# Fitting a minibinder to a PadR family regulator

How can a small protein cover oily helical surfaces while accommodating the charges and exposed backbone around them? This is the problem posed by our target, a PadR family transcriptional regulator from Mesoaciditogaceae, possibly represented by just one domain.

Target sequence: MKTAYPMLKMMLLNFLSENKEGTGYDFLKYAKEKGMPASAGTVYPQLSDLLDKKMIEQKIIGRRKIYSLTLEGDDFVKKLRENTDTLKLMMRKIGIVIGEKNPSMPEDIKIVAKNLLYALYDLSSKDFNSKVNLKETLKLIVESEDILRRF

Starting binder, 66 residues in three helices: DRPARRFVRAFPSNRSAVKFLFRYLVFVLLTYDDIEEIISSIRFTLRALRIVVRLQLEEQRRRRRR

The predicted pose of the binder on its target:
């Protein structure tokens, strides 16, 4: 199951945004603290991919490899964390963006992704203690899981 | 789901877990084109969100009893 790879990349970027720099070992410790323990065998290929994509950079001091965000990587992470206007625009266009990036993606999957993004946004930005909103979210989860059974 | 429960419990609050899950899903949808990886990421997000919502509803029930 490959669901850990996208999570590891997001966690790597977030870790470097919070700590300015770090080693692969520092990240393994961070991932364990976040409830997603990872091995060196899974982490270092993700670091290599981020280097290839120029999202991070590497300094070598002796035998140590120290990673940090590039300007491009830092800008990307900041937009995801701090710019709610950018996120709102992305949400309004998310069906279009998904369709352009993945033309063969089934329409039902696009609908599930869009509805899930709106539910996550609403919960994070509105009254999190609303029993009505929480119960509506559970209904959406059940409906989404039913759709995903086809795939 | 053991991995999703472990993940959620590592956050200082349920709201922080939701905020992270939102950014995670945006990241996946913008940067990945493998449909199976995207679907798997959606499944994980749904499982984690279910846990968060149930924990939050249980917390609200406890507050009313106080």
């Amino acid at each position: 199951m490959k669901t850990a790879y996208p999570m590891l990349k997001m966690m790597l970027l977030n870790f470097l945004s919070e700590n300015k720099e770090g080693t692969g070992y520092d990240f393994l410790k961070y991932a364990k603290e976040k409830g997603m323990p990872a091995s060196a065998g899974t982490v270092y290929p993700q670091l290599s991919d981020l280097l290839d994509k120029k999202m991070i950079e590497q300094k070598i001091i002796g035998r140590r490899k120290i990673y940090s965000l590039t300007l491009e990587g830092d800008d990307f992470v900041k937009k995801l964390r701090e710019n709610t206007d950018t996120l709102k625009l992305m949400m309004r266009k998310i069906g279009i963006v998904i369709g352009e990036k993945n033309p063969s993606m089934p329409e039902d999957i696009k609908i599930v992704a869009k509805n899930l993004l709106y539910a996550l946004y609403d919960l994070s930005s509105k009254d999190f203690n609303s029993k009505v909103n929480l119960k509506e979210t559970l209904k959406l989860i059940v409906e989404s899981e039913d759709i995903l059974r086809r795939f | 789901d053991r991995p999703a429960r472990r993940f959620v419990r590592a956050f200082p609050s349920n709201r922080s877990a939701v905020k992270f899950l939102f950014r995670y899903l945006v990241f996946v949808l913008l940067t990945y084109d493998d449909i199976e990886e995207i679907i798997s990421s959606i499944r994980f997000t749904l499982r984690a969100l279910r846990i968060v919502v149930r924990l939050q509803l249980e917390e609200q029930r406890r507050r009313r009893r106080r």

All structures and binding outcomes here are computed, not measured. Each variant alters the parent sequence, meaning the best binder so far.

## 1. K19Y+L25M+R43I

Problem: Does K19Y+L25M+R43I bring about stronger predicted binding than the parent sequence?

Solution: No; predicted binding is about level. Binder Met25 keeps target Leu116 and trades Leu117 for Leu120, staying among hydrocarbons. Binder Ile43 gives up arginine's hydrogen bonds to the target backbone, and Tyr19 only grazes the target. The parent sequence stays.

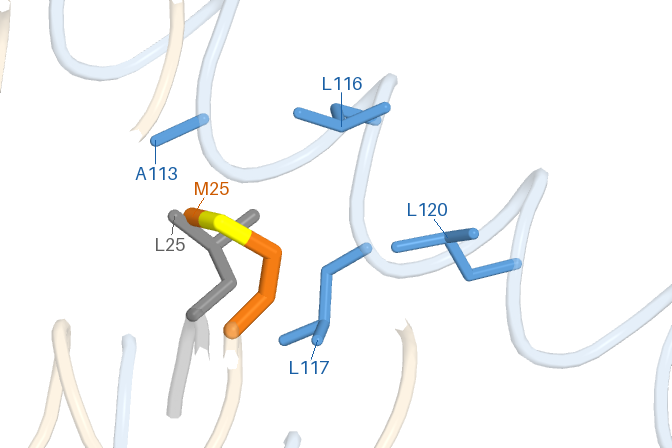
L25M near target Leu116, Leu117 and Leu120, with the old side chain gray, the new orange and the target blue. These views use one predicted model apiece and draw its polar contacts as dashes; some don't hold up in repeat predictions, and the text doesn't count them.

## 2. S16A+Y24F+D33E

Problem: Does S16A+Y24F+D33E weaken or strengthen the modelled association?

Solution: It is predicted to do neither, and is dropped. Binder Phe24 meets target Pro6, Met7 and Met10 as tyrosine does, suggesting that the hydroxyl is dispensable. The other substituted positions make little contact.

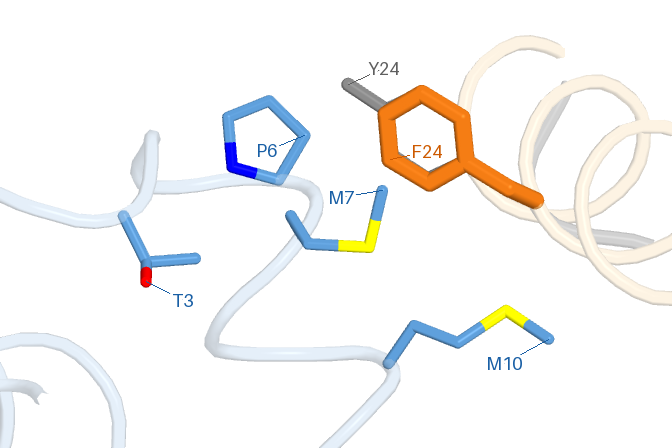
Y24F beside target Pro6, Met7 and Met10.

## 3. Y24Q+E37D+Q56R

Problem: Is predicted binding diminished in the Y24Q+E37D+Q56R variant?

Solution: No, it is computed to be essentially unchanged. Binder Gln24 still touches target Met7 and Met10 and hydrogen-bonds to the Pro6 backbone. Binder Arg56 preserves glutamine's contacts, including the hydrogen bond to target Asn129. Nothing carries forward.

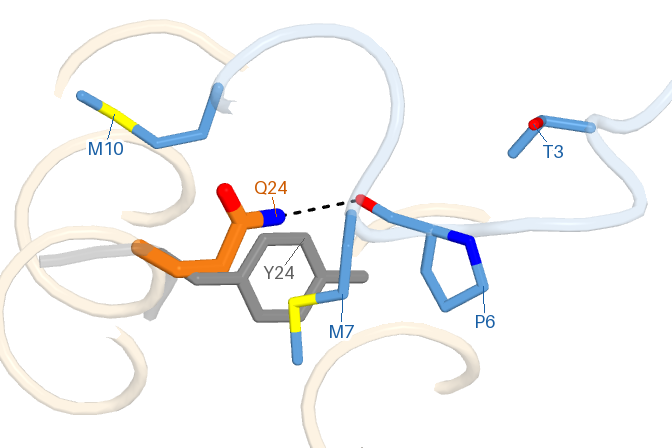
Y24Q beside target Pro6, Met7 and Met10.

## 4. A10G+F27V+R54Q

Problem: Does A10G+F27V+R54Q produce stronger predicted binding?

Solution: No; the prediction roughly matches the parent sequence, which stays. Binder Phe27 spans a broad target patch including Met10, Leu13 and Phe76, whereas valine reaches only Phe76. A new salt bridge from binder Asp33 to target Lys101 may compensate.

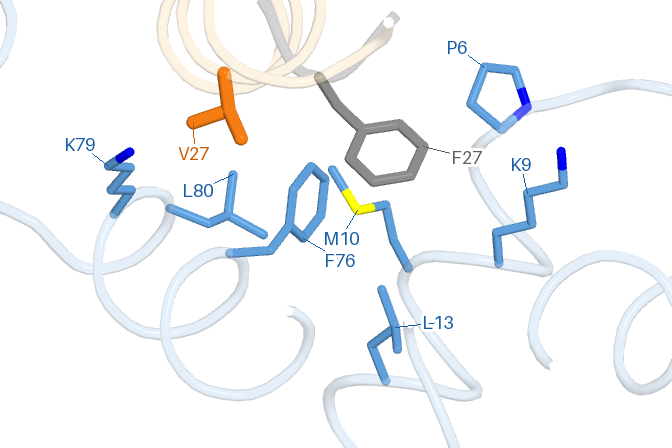
F27V among target Met10, Leu13, Phe76 and Leu80.

## 5. L25D+I35L+R50E

Problem: Does L25D+I35L+R50E weaken or strengthen the modelled association?

Solution: It greatly weakens the predicted association and is rejected. The variant cannot be placed reliably, so explanations rest on the old contacts. Binder Asp25 would probably bury a charge against target Leu116 and Leu117, while R50E could turn a salt bridge with target Glu145 into repulsion.

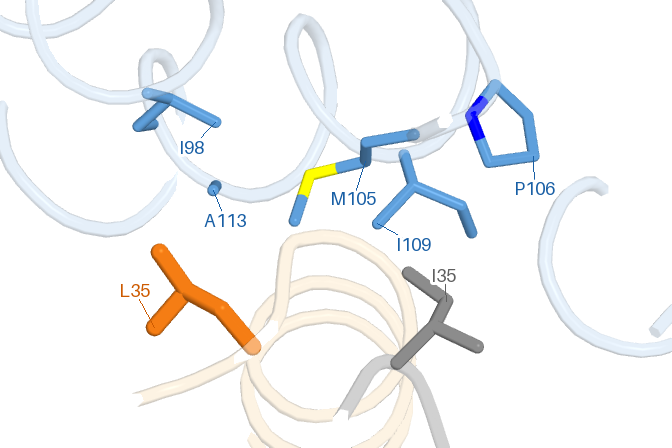
I35L, overlaid on the parent's pose, near target Met105, Pro106 and Ile109.

## 6. R6F+I38W+L46F

Problem: Is predicted binding diminished in the R6F+I38W+L46F variant?

Solution: Yes, modelled binding falls, so the parent sequence stays. Binder Trp38 and Phe46 both touch more of the target, but binder Leu29 and Leu30 lose target Ile94 and Met90, respectively. The bulky rings may disturb packing elsewhere.

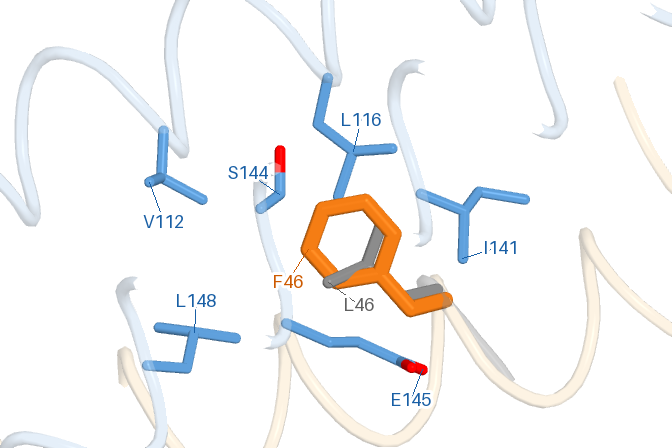
L46F among target Val112, Leu116, Ile141 and Leu148.

## 7. F20W+F44W+R54P

Problem: Does F20W+F44W+R54P bring about stronger predicted binding?

Solution: No; it is expected to bind similarly, and is set aside. Binder Trp20 extends from target Met7 to Met10 and Met11, while binder Trp44 keeps target Met7. Losses elsewhere, including binder Leu29 leaving target Ile98, may offset the gain.

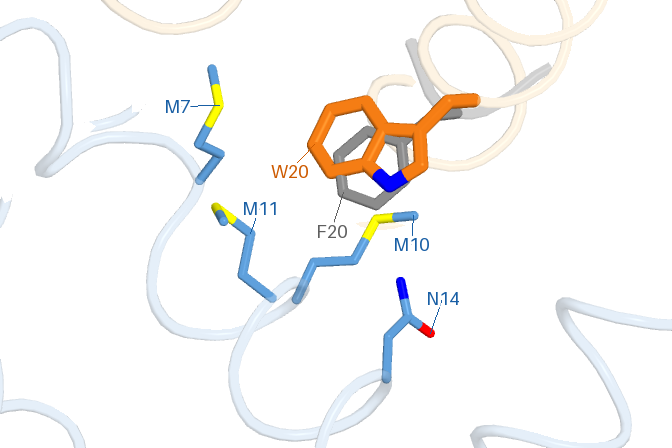
F20W beside target Met7, Met10 and Met11.

## 8. I35G+S40D+R63G

Problem: Does I35G+S40D+R63G weaken or strengthen the modelled association?

Solution: Neither, by prediction, and the parent sequence remains. Binder Gly35 lacks the side chain that rested against target Met105, suggesting that this contact is expendable. Binder positions 40 and 63 are peripheral before and after.

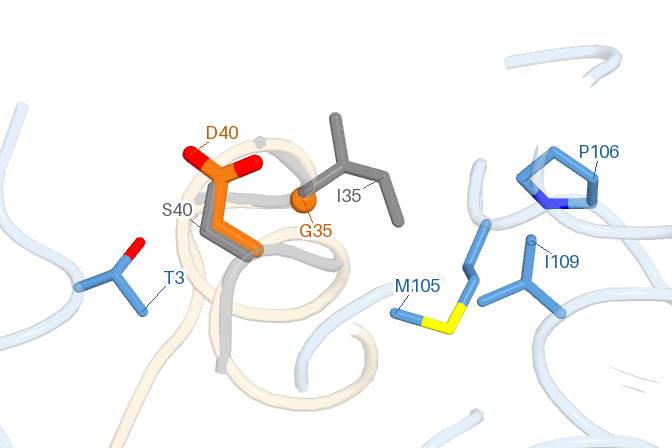
I35G+S40D with target Thr3, Met105, Pro106 and Ile109.

## 9. F7L+F22N+Q60I

Problem: Is predicted binding diminished in the F7L+F22N+Q60I variant?

Solution: No, computed binding holds about steady. Binder Asn22 keeps target Leu120 and Tyr121 but loses Leu87, Met91 and Leu117. Binder Val26 gains target Leu87 and Met90, perhaps making up for the missing ring. The variant is not adopted.

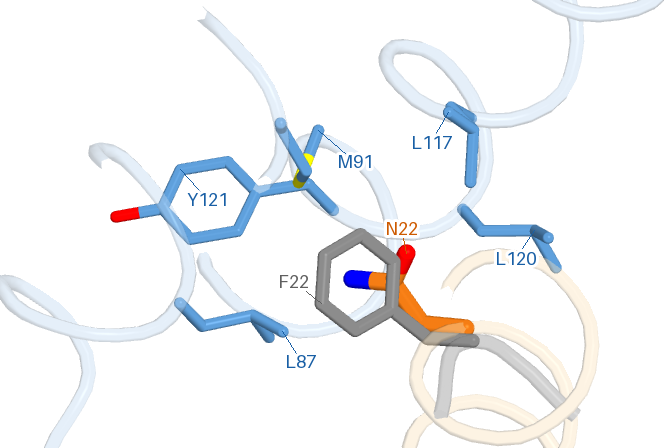
F22N among target Leu87, Met91, Leu117, Leu120 and Tyr121.

## 10. A10S+K19R+V26T

Problem: Does A10S+K19R+V26T produce stronger predicted binding?

Solution: Yes, stronger binding is predicted, and this becomes the parent sequence. Binder Ser10 and Arg19 add hydrogen bonds to the backbones of target Lys34 and Ser124, respectively, while binder Thr26 retains target Leu80. Adding hydrogen bonds to existing contacts plausibly helps, though no substitution is tested alone.

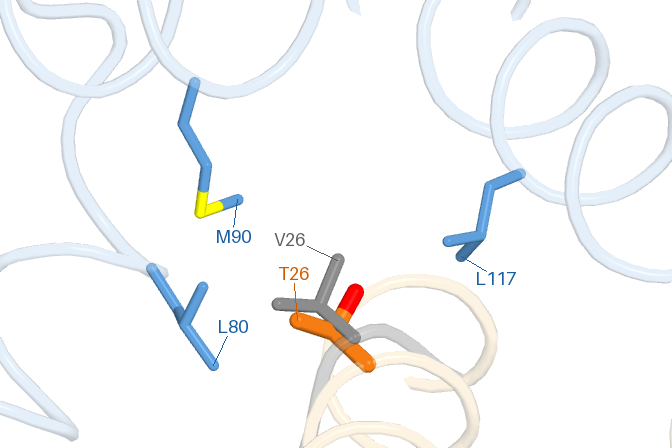
V26T beside target Leu80, Met90 and Leu117.

## 11. S10N+E37N+S41A

Problem: Does S10N+E37N+S41A weaken or strengthen the modelled association?

Solution: It weakens the predicted association and is discarded. Binder Asn10 touches target Lys34 without serine's hydrogen bond, and binder Leu29 loses its backbone hydrogen bond to target Asn102. These losses may matter, since binder positions 37 and 41 scarcely reach the target.

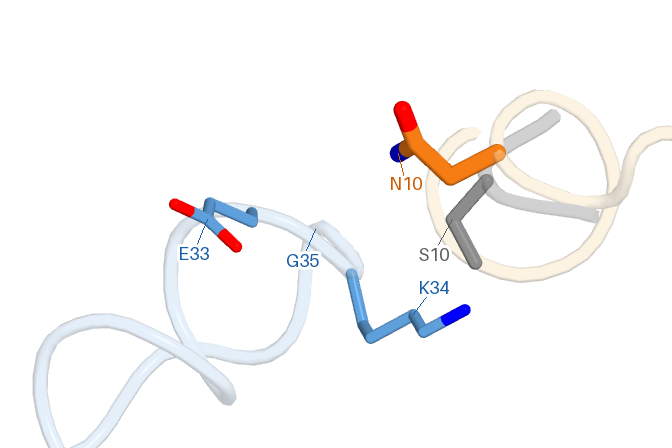
S10N beside target Glu33, Lys34 and Gly35.

## 12. I38F+F44I+Q56E

Problem: Is predicted binding diminished in the I38F+F44I+Q56E variant?

Solution: Yes, computed binding drops sharply, and the parent sequence stays. Binder Glu56 loses target Phe128 and the hydrogen bond to Asn129, perhaps because carboxylate, unlike glutamine or arginine, cannot donate one. Binder Ile44 also largely loses target Met7, and binder Phe38 adds bulk near target Ile109, so the cause is uncertain.

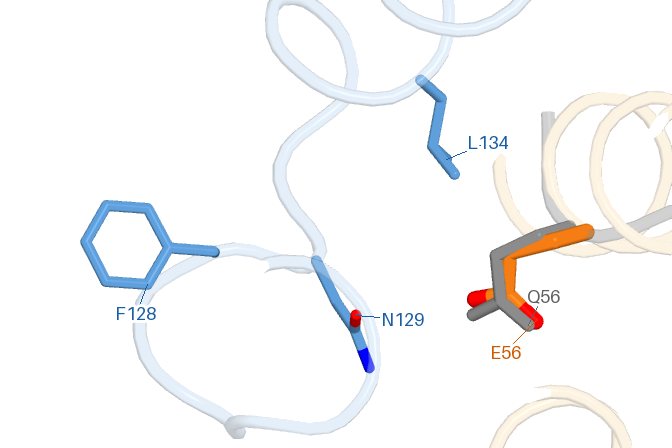
Q56E beside target Phe128, Asn129 and Leu134.

## 13. L21Y+L30F+T45V

Problem: Does L21Y+L30F+T45V bring about stronger predicted binding?

Solution: No, predicted binding weakens greatly, and the variant is dropped. Binder Phe30 settles against target Phe76, Met90, Ile94 and Val97, but binder Tyr21 only brushes target Leu120, and the binder's first helix loses packing against target Lys34 and Gly35. The larger side chains may shift how the binder sits.

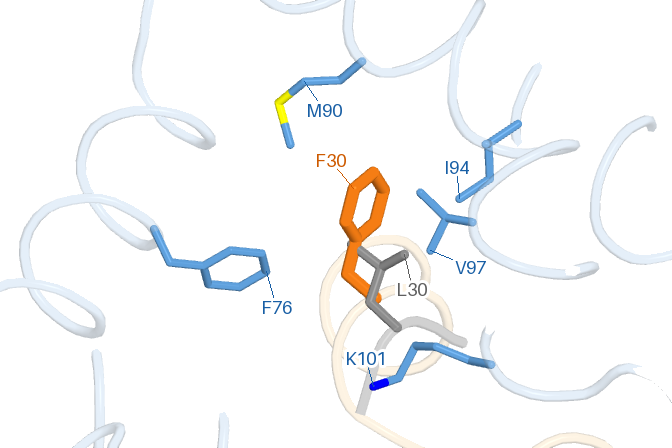
L30F among target Phe76, Met90, Ile94 and Val97.

## 14. R19Y+L46V+Q60N

Problem: Does R19Y+L46V+Q60N weaken or strengthen the modelled association?

Solution: A weaker association is predicted, so nothing is kept. Binder Tyr19 hydrogen-bonds to the target backbone at Leu80 instead of Ser124, and the shorter binder Val46 trades target Ile141 and Ser144 for Glu145 and Leu148. Either exchange could be costly.

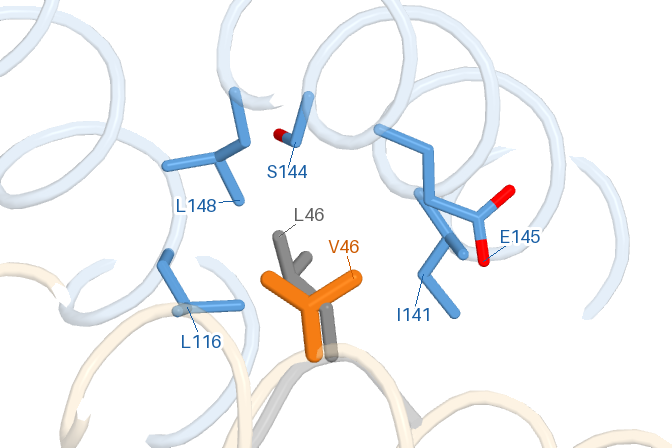
L46V among target Leu116, Ile141, Glu145 and Leu148.

## 15. V18R+R19Y+Y32R

Problem: Is predicted binding diminished in the V18R+R19Y+Y32R variant?

Solution: Yes, modelled binding declines, and the parent sequence remains. Binder Arg18 loses valine's contacts with target Leu120 and Ser124, and binder Tyr19 again leaves that serine. Binder Arg32 replaces a hydrogen bond to target Lys9 with a nearby positive charge, probably causing repulsion.

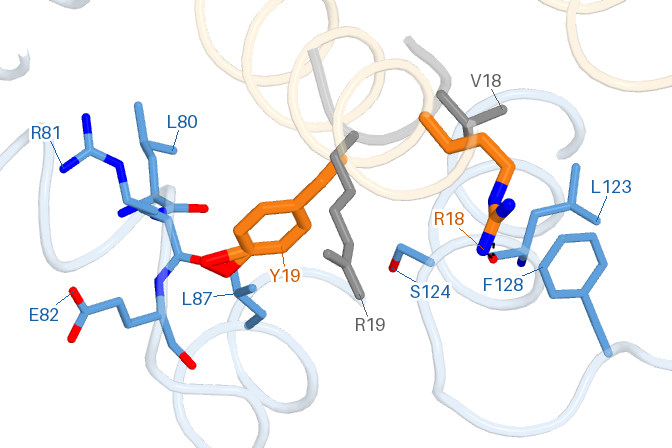
V18R+R19Y with target Arg81, Leu123, Ser124 and Phe128.

## 16. F22L+Y24D+L30S

Problem: Does F22L+Y24D+L30S produce stronger predicted binding?

Solution: Yes, computed binding strengthens, and the substitutions carry forward. Binder Leu22 retains phenylalanine's partners, and binder Ser30 rests against target Phe76. Binder Asp24 gives up target Pro6 and Met7, touches Leu8 and hydrogen-bonds to the backbone of Lys9 and Met10. Aspartate suits the free amide groups at a helix's start, which may explain the gain, although its contribution is not isolated.

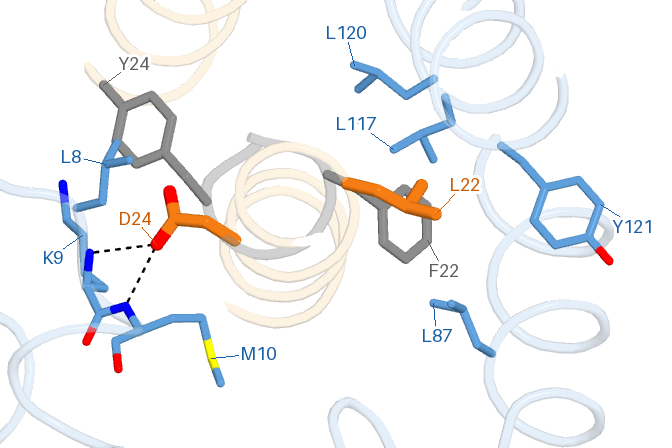
F22L+Y24D with target Leu8, Lys9, Met10, Leu117 and Tyr121.

## What this target wants

The best design carries A10S+K19R+F22L+Y24D+V26T+L30S and is predicted to bind far better than the starting binder.

Final sequence: DRPARRFVRSFPSNRSAVRFLLRDLTFVLSTYDDIEEIISSIRFTLRALRIVVRLQLEEQRRRRRR

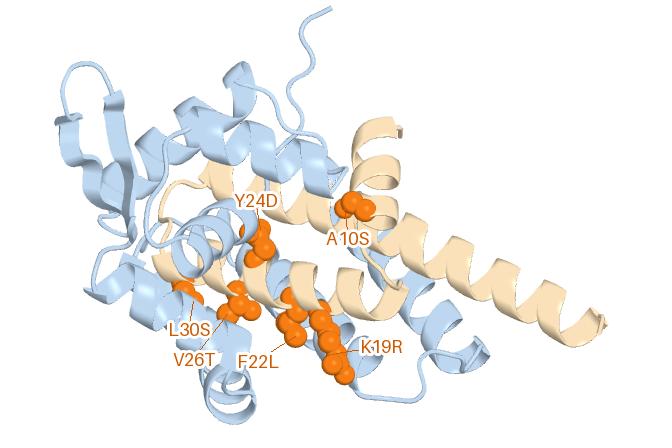
The final complex, with the target pale blue, the binder pale orange and substituted side chains as orange spheres.

The predictions favor a core of moderately sized hydrophobic side chains. Binder Val18, Leu21, Leu22, Leu25 and Leu29 cover the target surface around Leu117 and Leu120, while binder Leu46 and Leu49 meet target Ile141. Binder Phe27 covers the patch around target Phe76, though a variant with valine there fares similarly.

Around this core, they favor polar partners: binder Arg19 and Asp24 for the target backbone, a hydrogen-bond donor at binder position 56 for target Asn129, and binder Arg50 opposite target Glu145. Small polar residues at binder positions 10, 26 and 30 accompany the gains.

They disfavor variants with acids at binder positions 25, 50 or 56, arginine at 18 or 32, aromatic rings at 21, 30, 38 or 46, or tyrosine in place of Arg19. Because substitutions come in groups, each preference is an inference, but touching more of the target does not by itself improve predicted binding.